The starting design is a 94-residue minibinder that lays two helices against HypC, a bacterial hydrogenase assembly protein. All structures and outcomes here are computed rather than measured, with each effect on binding inferred from a predicted complex.

Target sequence: MCLAIPAKIININKNIAEVESLGVKKEIDISLTPDVKKGNFVIVHAGFAIQIIDKEDAVSIQNYWKEYLDEK

Starting design: SHPLSPREQEKLKFQLYNYYNVYITLKAILIRLKKRKIELEAAEEDNDEEIKEVEELIEKVKEMLEDTEEMMDEIMEKLEKHGLKPPPPPVRYL

Structure prediction before any mutation:
Amino acid sequence: MCLAIPAKIININKNIAEVESLGVKKEIDISLTPDVKKGNFVIVHAGFAIQIIDKEDAVSIQNYWKEYLDEK
Amino acid sequence: SHPLSPREQEKLKFQLYNYYNVYITLKAILIRLKKRKIELEAAEEDNDEEIKEVEELIEKVKEMLEDTEEMMDEIMEKLEKHGLKPPPPPVRYL
């Protein structure tokens, strides 16, 4: 089950966005967040952007996830 | 049975809070989509294609809510199995 991890919107084409999250690029569906724009940060769940968040919150959440996802 | 380490306990609680937030957010999205569908149905314009698209999104969000509920239940059960109380959900993030 993929956890809700923040991602930055790099590019948008219709209902699909290229995002970057934790150094990895992927595509997500933005149909649930129609107001999203390039450069926004979003919470991603199940391949969808579900919430637009500000940059400071995105960085804080990403750092939190790195701590818990790093199994070294 | 294995006791949970402090780190494992904190990881489960963090995951549970994450799913609580996802659940609340998805519920709000579902409400918005249902309202949008009603607006499209009430409009004089022919919106059949957009209504169909919104209906598909509604069904997807319902599926995501069910999956999220199941994950929350699984984590809560694991915490309770080890004698721990699951933390309460955030009261509101919406």

Along the binder's first helix, Phe14 rests against target Tyr64 and Trp65, while Val22, Thr25 and Ile29 gather around target Ile50. From the second helix, Met64 covers target His45, Ala46 and Phe48. Each variant makes substitutions in the current lead, initially this design, and they are carried forward only if predicted binding improves.

## Variant 1: positions 15 and 61

With asparagine in place of Gln15 and leucine in place of Val61, the design is expected to be a weaker binder. The positions still meet target Leu3 and Leu32, respectively, so the contacts do not explain the loss.

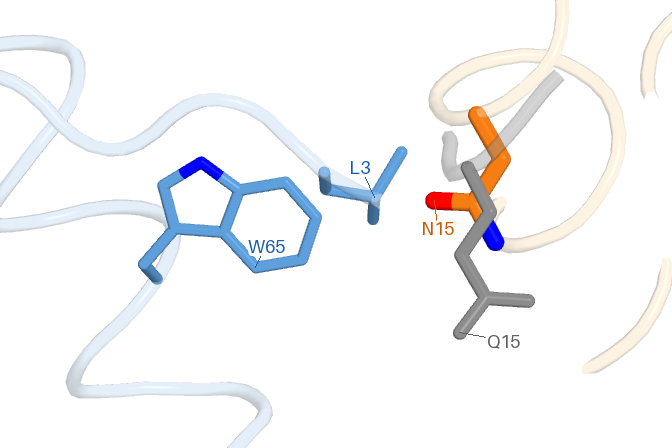
Asparagine (orange) in place of Gln15 (gray), with target Leu3 and Trp65 in blue. Each close-up shows one of several predicted models, with close polar atoms joined by dashes; the text goes by what most predictions agree on, which may be fewer bonds.

## Variant 2: positions 29 and 64

Phenylalanine in place of Ile29 and glutamine in place of Met64 are expected to give a much weaker binder. Ile29 originally lies against target Leu32 and Ile50, and Met64 against target His45, Ala46 and Phe48. The variant cannot be placed reliably, so its contacts are unknown. Added bulk, added polarity or both may disrupt this largely nonpolar interface.

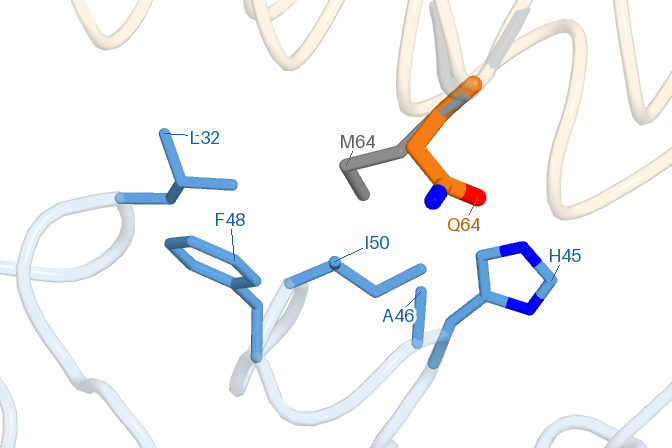
Glutamine in place of Met64, overlaid on the lead's pose, with target Leu32, His45, Ala46, Phe48 and Ile50.

## Variant 3: positions 22 and 60

Alanine in place of Val22, with isoleucine in place of Lys60, yields a weaker predicted binder. Alanine only grazes target His45 and Ile50, which valine covered, while position 60 stays against target Phe48. Either substitution could be responsible.

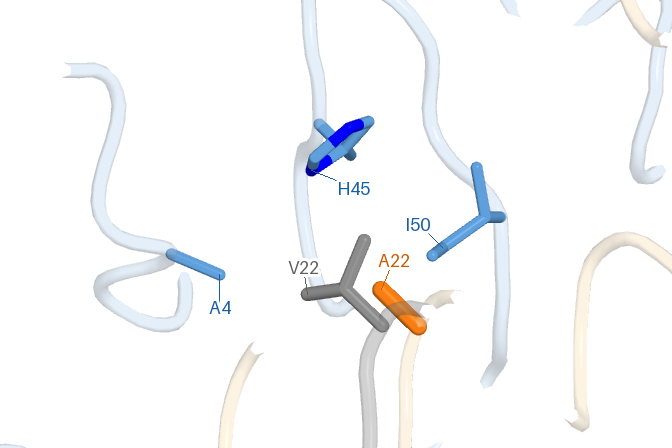
Alanine in place of Val22, with target Ala4, His45 and Ile50.

## Variant 4: position 7

Lysine in place of Arg7 leaves predicted binding about the same. A hydrogen bond to the backbone of target Glu67 gives way to a salt bridge with target Glu71, and binder Gln15 loses its packing against target Leu3. The gains and losses may cancel.

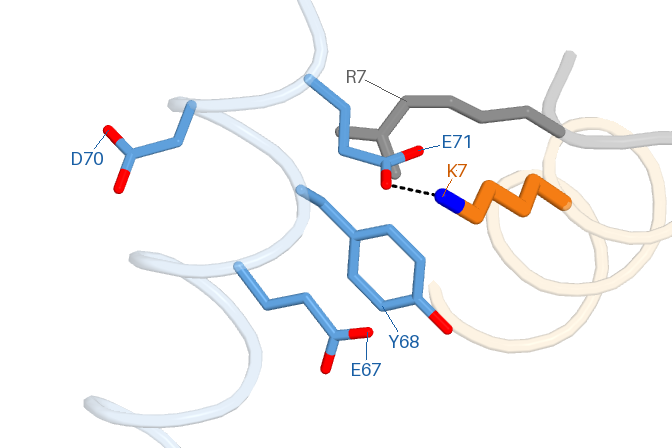
Lysine in place of Arg7, with target Glu67 and Glu71.

## Variant 5: positions 15 and 92

Glutamate in place of Gln15 and alanine in place of Arg92 are expected to give a comparable binder. Glutamate keeps the contact with target Leu3 and adds target Met1. Position 92, in a loop, has no consistent partner before or after.

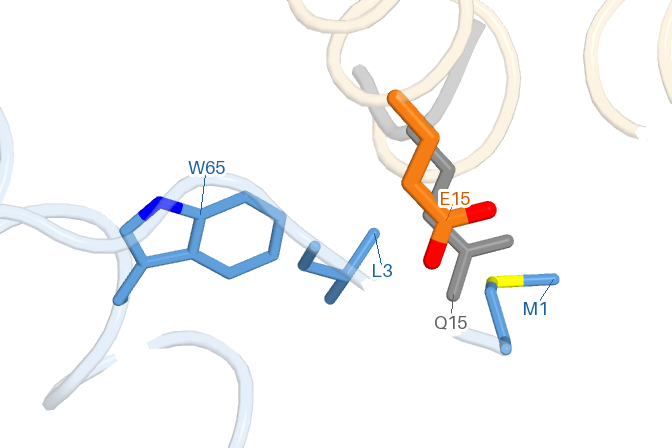
Glutamate in place of Gln15, with target Met1, Leu3 and Trp65.

## Variant 6: positions 7 and 29

Combining lysine in place of Arg7 with alanine in place of Ile29 is expected to make a weaker binder. Lysine only brushes target Glu71, alanine gives up target Leu32 and Ile50, and binder Leu57 also loses target Leu32. Since the lysine alone is neutral, shortening Ile29 is the likelier cause.

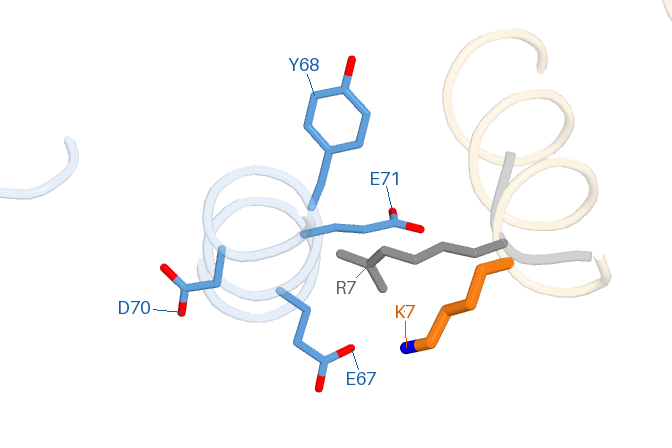
Lysine in place of Arg7, with target Glu67, Tyr68, Asp70 and Glu71.

## Variant 7: positions 11 and 26

With methionine in place of Lys11 and threonine in place of Leu26, the prediction is a weaker binder. Methionine keeps target Tyr68 and adds target Tyr64, while position 26 loses a marginal contact with target His45. Elsewhere, binder Thr25 and Thr68 gain target Gln51 and His45, respectively, and binder Gln15 loses target Leu3. These mixed changes offer no clear explanation.

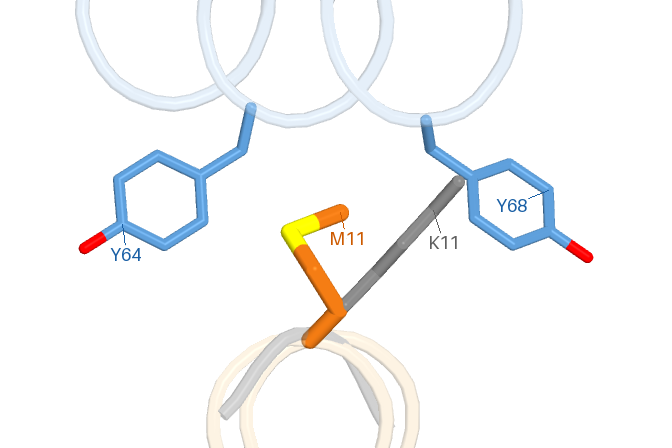
Methionine in place of Lys11, with target Tyr64 and Tyr68 and the earlier binder overlaid on the new pose.

## Variant 8: positions 60 and 84

Arginine in place of Lys60 and valine in place of Leu84 make little difference to expected binding. Arginine, long and positively charged like lysine, still lies against target Phe48. Neither residue at loop position 84 engages the target steadily.

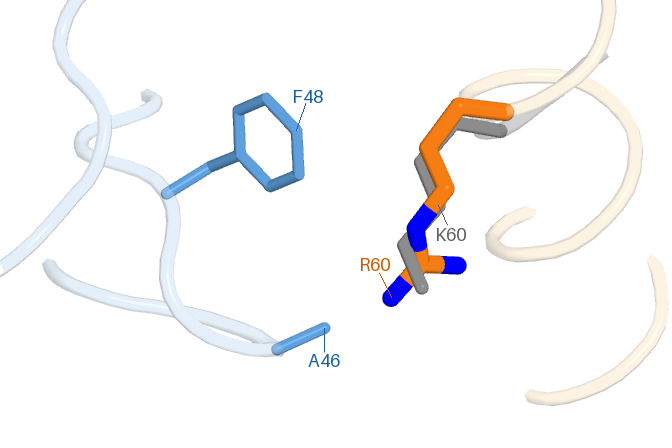
Arginine in place of Lys60, with target Ala46 and Phe48.

## Variant 9: positions 33 and 60

The variant with methionine in place of Leu33 and tyrosine in place of Lys60 is expected to be a weaker binder. Position 33 loses a faint contact with target Leu32, and tyrosine retains target Phe48. Position 60 may prefer a flexible, charged side chain, though its effect is not isolated.

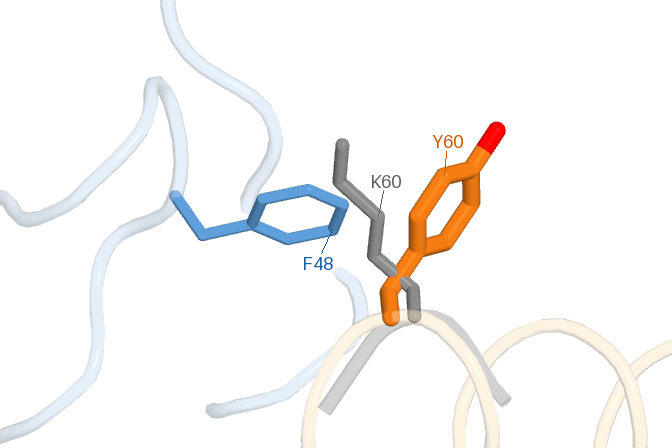
Tyrosine in place of Lys60, with target Phe48.

## Variant 10: positions 21 and 29

Threonine in place of both Asn21 and Ile29 gives a weaker predicted binder. Thr21 comes just within reach of target Ile43, and binder Val22 gains target Ala4, but Thr29 only skims target Leu32 and Ile50. This again suggests that the patch needs isoleucine's nonpolar bulk.

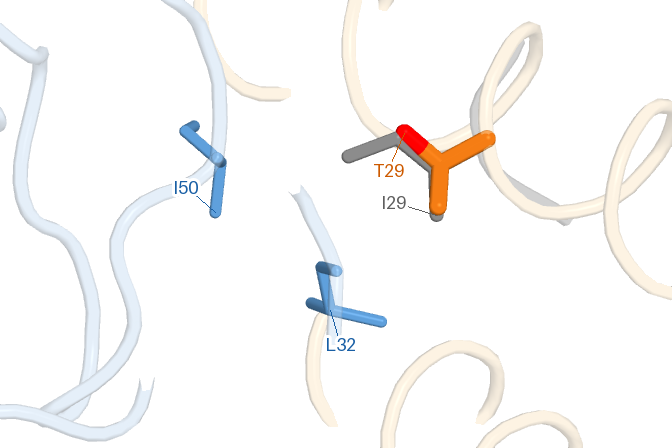
Threonine in place of Ile29, with target Leu32 and Ile50.

## Variant 11: positions 25 and 71

With isoleucine in place of Thr25 and glutamate in place of Met71, the design is expected to be a stronger binder and becomes the current lead. Isoleucine keeps target Ile50 and adds target Gln51, while binder positions 71 and 15 lose their packing against target Met1 and Leu3, respectively. Better nonpolar coverage by Ile25 is a plausible cause, but the substitutions are not tested separately.

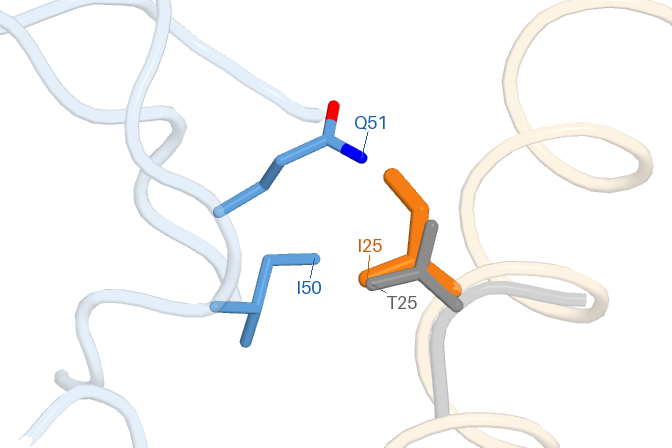
Isoleucine in place of Thr25, with target Ile50 and Gln51.

## Variant 12: position 68

Aspartate in place of Thr68 is expected to produce a stronger binder, and it joins the current lead. Where threonine scarcely reaches target His45, aspartate forms a hydrogen bond. A carboxylate is a good acceptor for a histidine ring NH, which probably explains the gain.

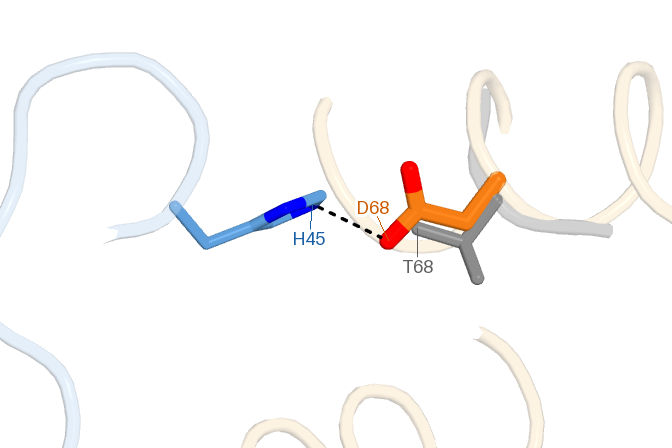
Aspartate in place of Thr68, with target His45.

## Variant 13: positions 7 and 15

Lysine in place of Arg7 and glutamate in place of Gln15 leave expected binding essentially unchanged. Lysine forfeits the bonds that arginine now makes to target Glu67 and Glu71, and binder Tyr19 loses target Leu3. Glutamate may compensate by settling against target Met1 and hydrogen bonding to target Tyr68.

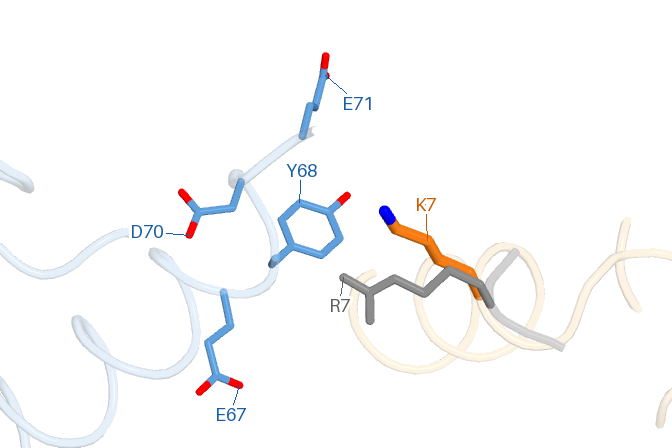
Lysine in place of Arg7, with target Glu67, Asp70 and Glu71.

## Variant 14: positions 10 and 22

Arginine in place of Glu10, with alanine in place of Val22, yields a stronger predicted binder, and both enter the current lead. Previously unengaged, position 10 now forms a salt bridge with target Glu71. Alanine keeps target His45 but loses target Ile50, while binder Gln15, Asn18 and Tyr19 gain contacts with target Leu3, Ala4 and Cys2, respectively. The charge reversal may drive the gain, or the smaller residue may let the helix sit closer. Alanine also appears in the weaker variant 3, so it cannot be assumed to help alone.

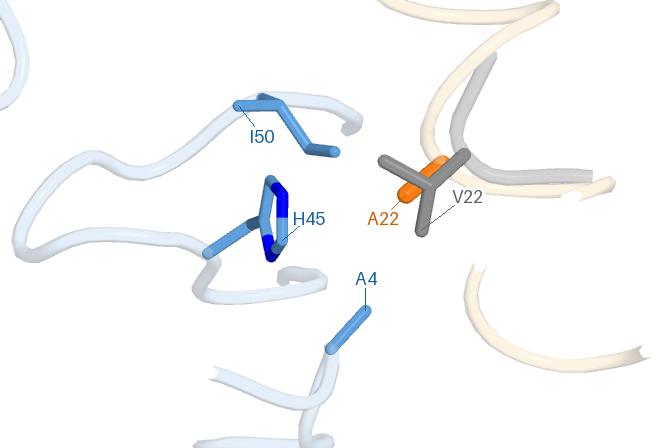
Alanine in place of Val22, with target Ala4, His45 and Ile50.

## Variant 15: positions 68 and 71

Histidine in place of Asp68 and isoleucine in place of the binder's Glu71 are expected to make a much weaker binder. Position 68 still hydrogen bonds to target His45, and position 71 still grazes target Met1, so the contacts leave the drop unexplained. Removing two negative charges may matter.

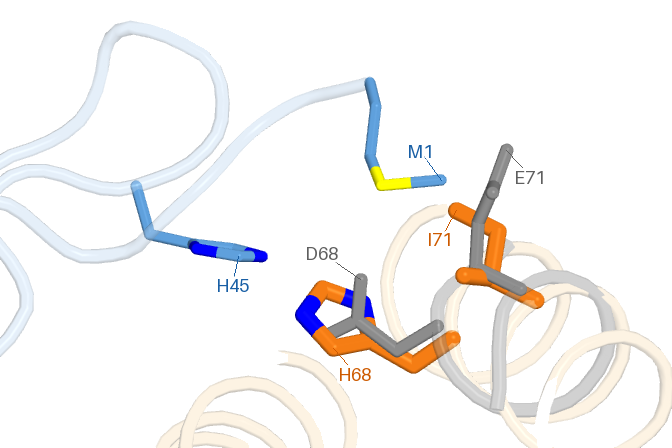
Histidine and isoleucine in place of binder Asp68 and Glu71, with target Met1 and His45.

## Variant 16: positions 14 and 60

With methionine in place of Phe14 and leucine in place of Lys60, a weaker binder is expected. Methionine retains target Tyr64, Trp65 and Tyr68, and leucine retains target Phe48. Binder Arg7 and Met64 gain contacts, but Gln15 loses its hydrogen bond to target Tyr68 and Tyr19 its packing against target Cys2 and Leu3. Losing either the aromatic ring or the charge could be the cause.

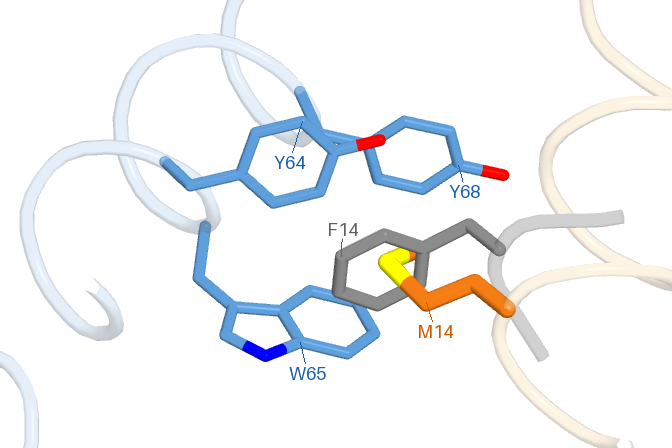
Methionine in place of Phe14, with target Tyr64, Trp65 and Tyr68.

## The resulting design

The best design is variant 14, which carries Arg10, Ala22, Ile25, Asp68 and Glu71. Its interface is confidently modelled, and it is expected to be a much stronger binder than the starting design.

Final sequence: SHPLSPREQRKLKFQLYNYYNAYIILKAILIRLKKRKIELEAAEEDNDEEIKEVEELIEKVKEMLEDDEEEMDEIMEKLEKHGLKPPPPPVRYL

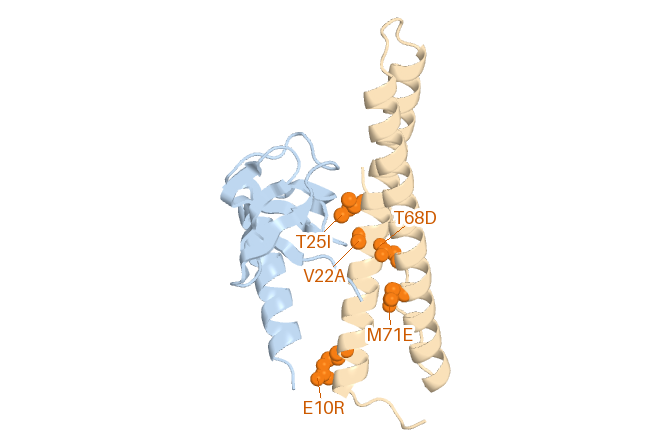
The final complex, with the target pale blue, the binder pale orange and the substituted side chains as orange spheres.

The predictions favor a nonpolar core on the binder: an aromatic Phe14 against target Tyr64, Trp65 and Tyr68, isoleucines at 25 and 29 over target Leu32, Ile50 and Gln51, and Met64 across target His45, Ala46 and Phe48. Around it, they favor aspartate at 68 for target His45, arginine at 10 for target Glu71 (tested only alongside Ala22), and a long, positively charged residue at 60 beside target Phe48. Binder Asn18 and Tyr19 add hydrogen bonds to the target's N-terminal backbone. Although the evidence comes from paired substitutions, the predictions argue against shrinking or enlarging Ile29, making Met64 polar, or removing the ring at 14, the charge at 60 or the acidic pair at 68 and 71.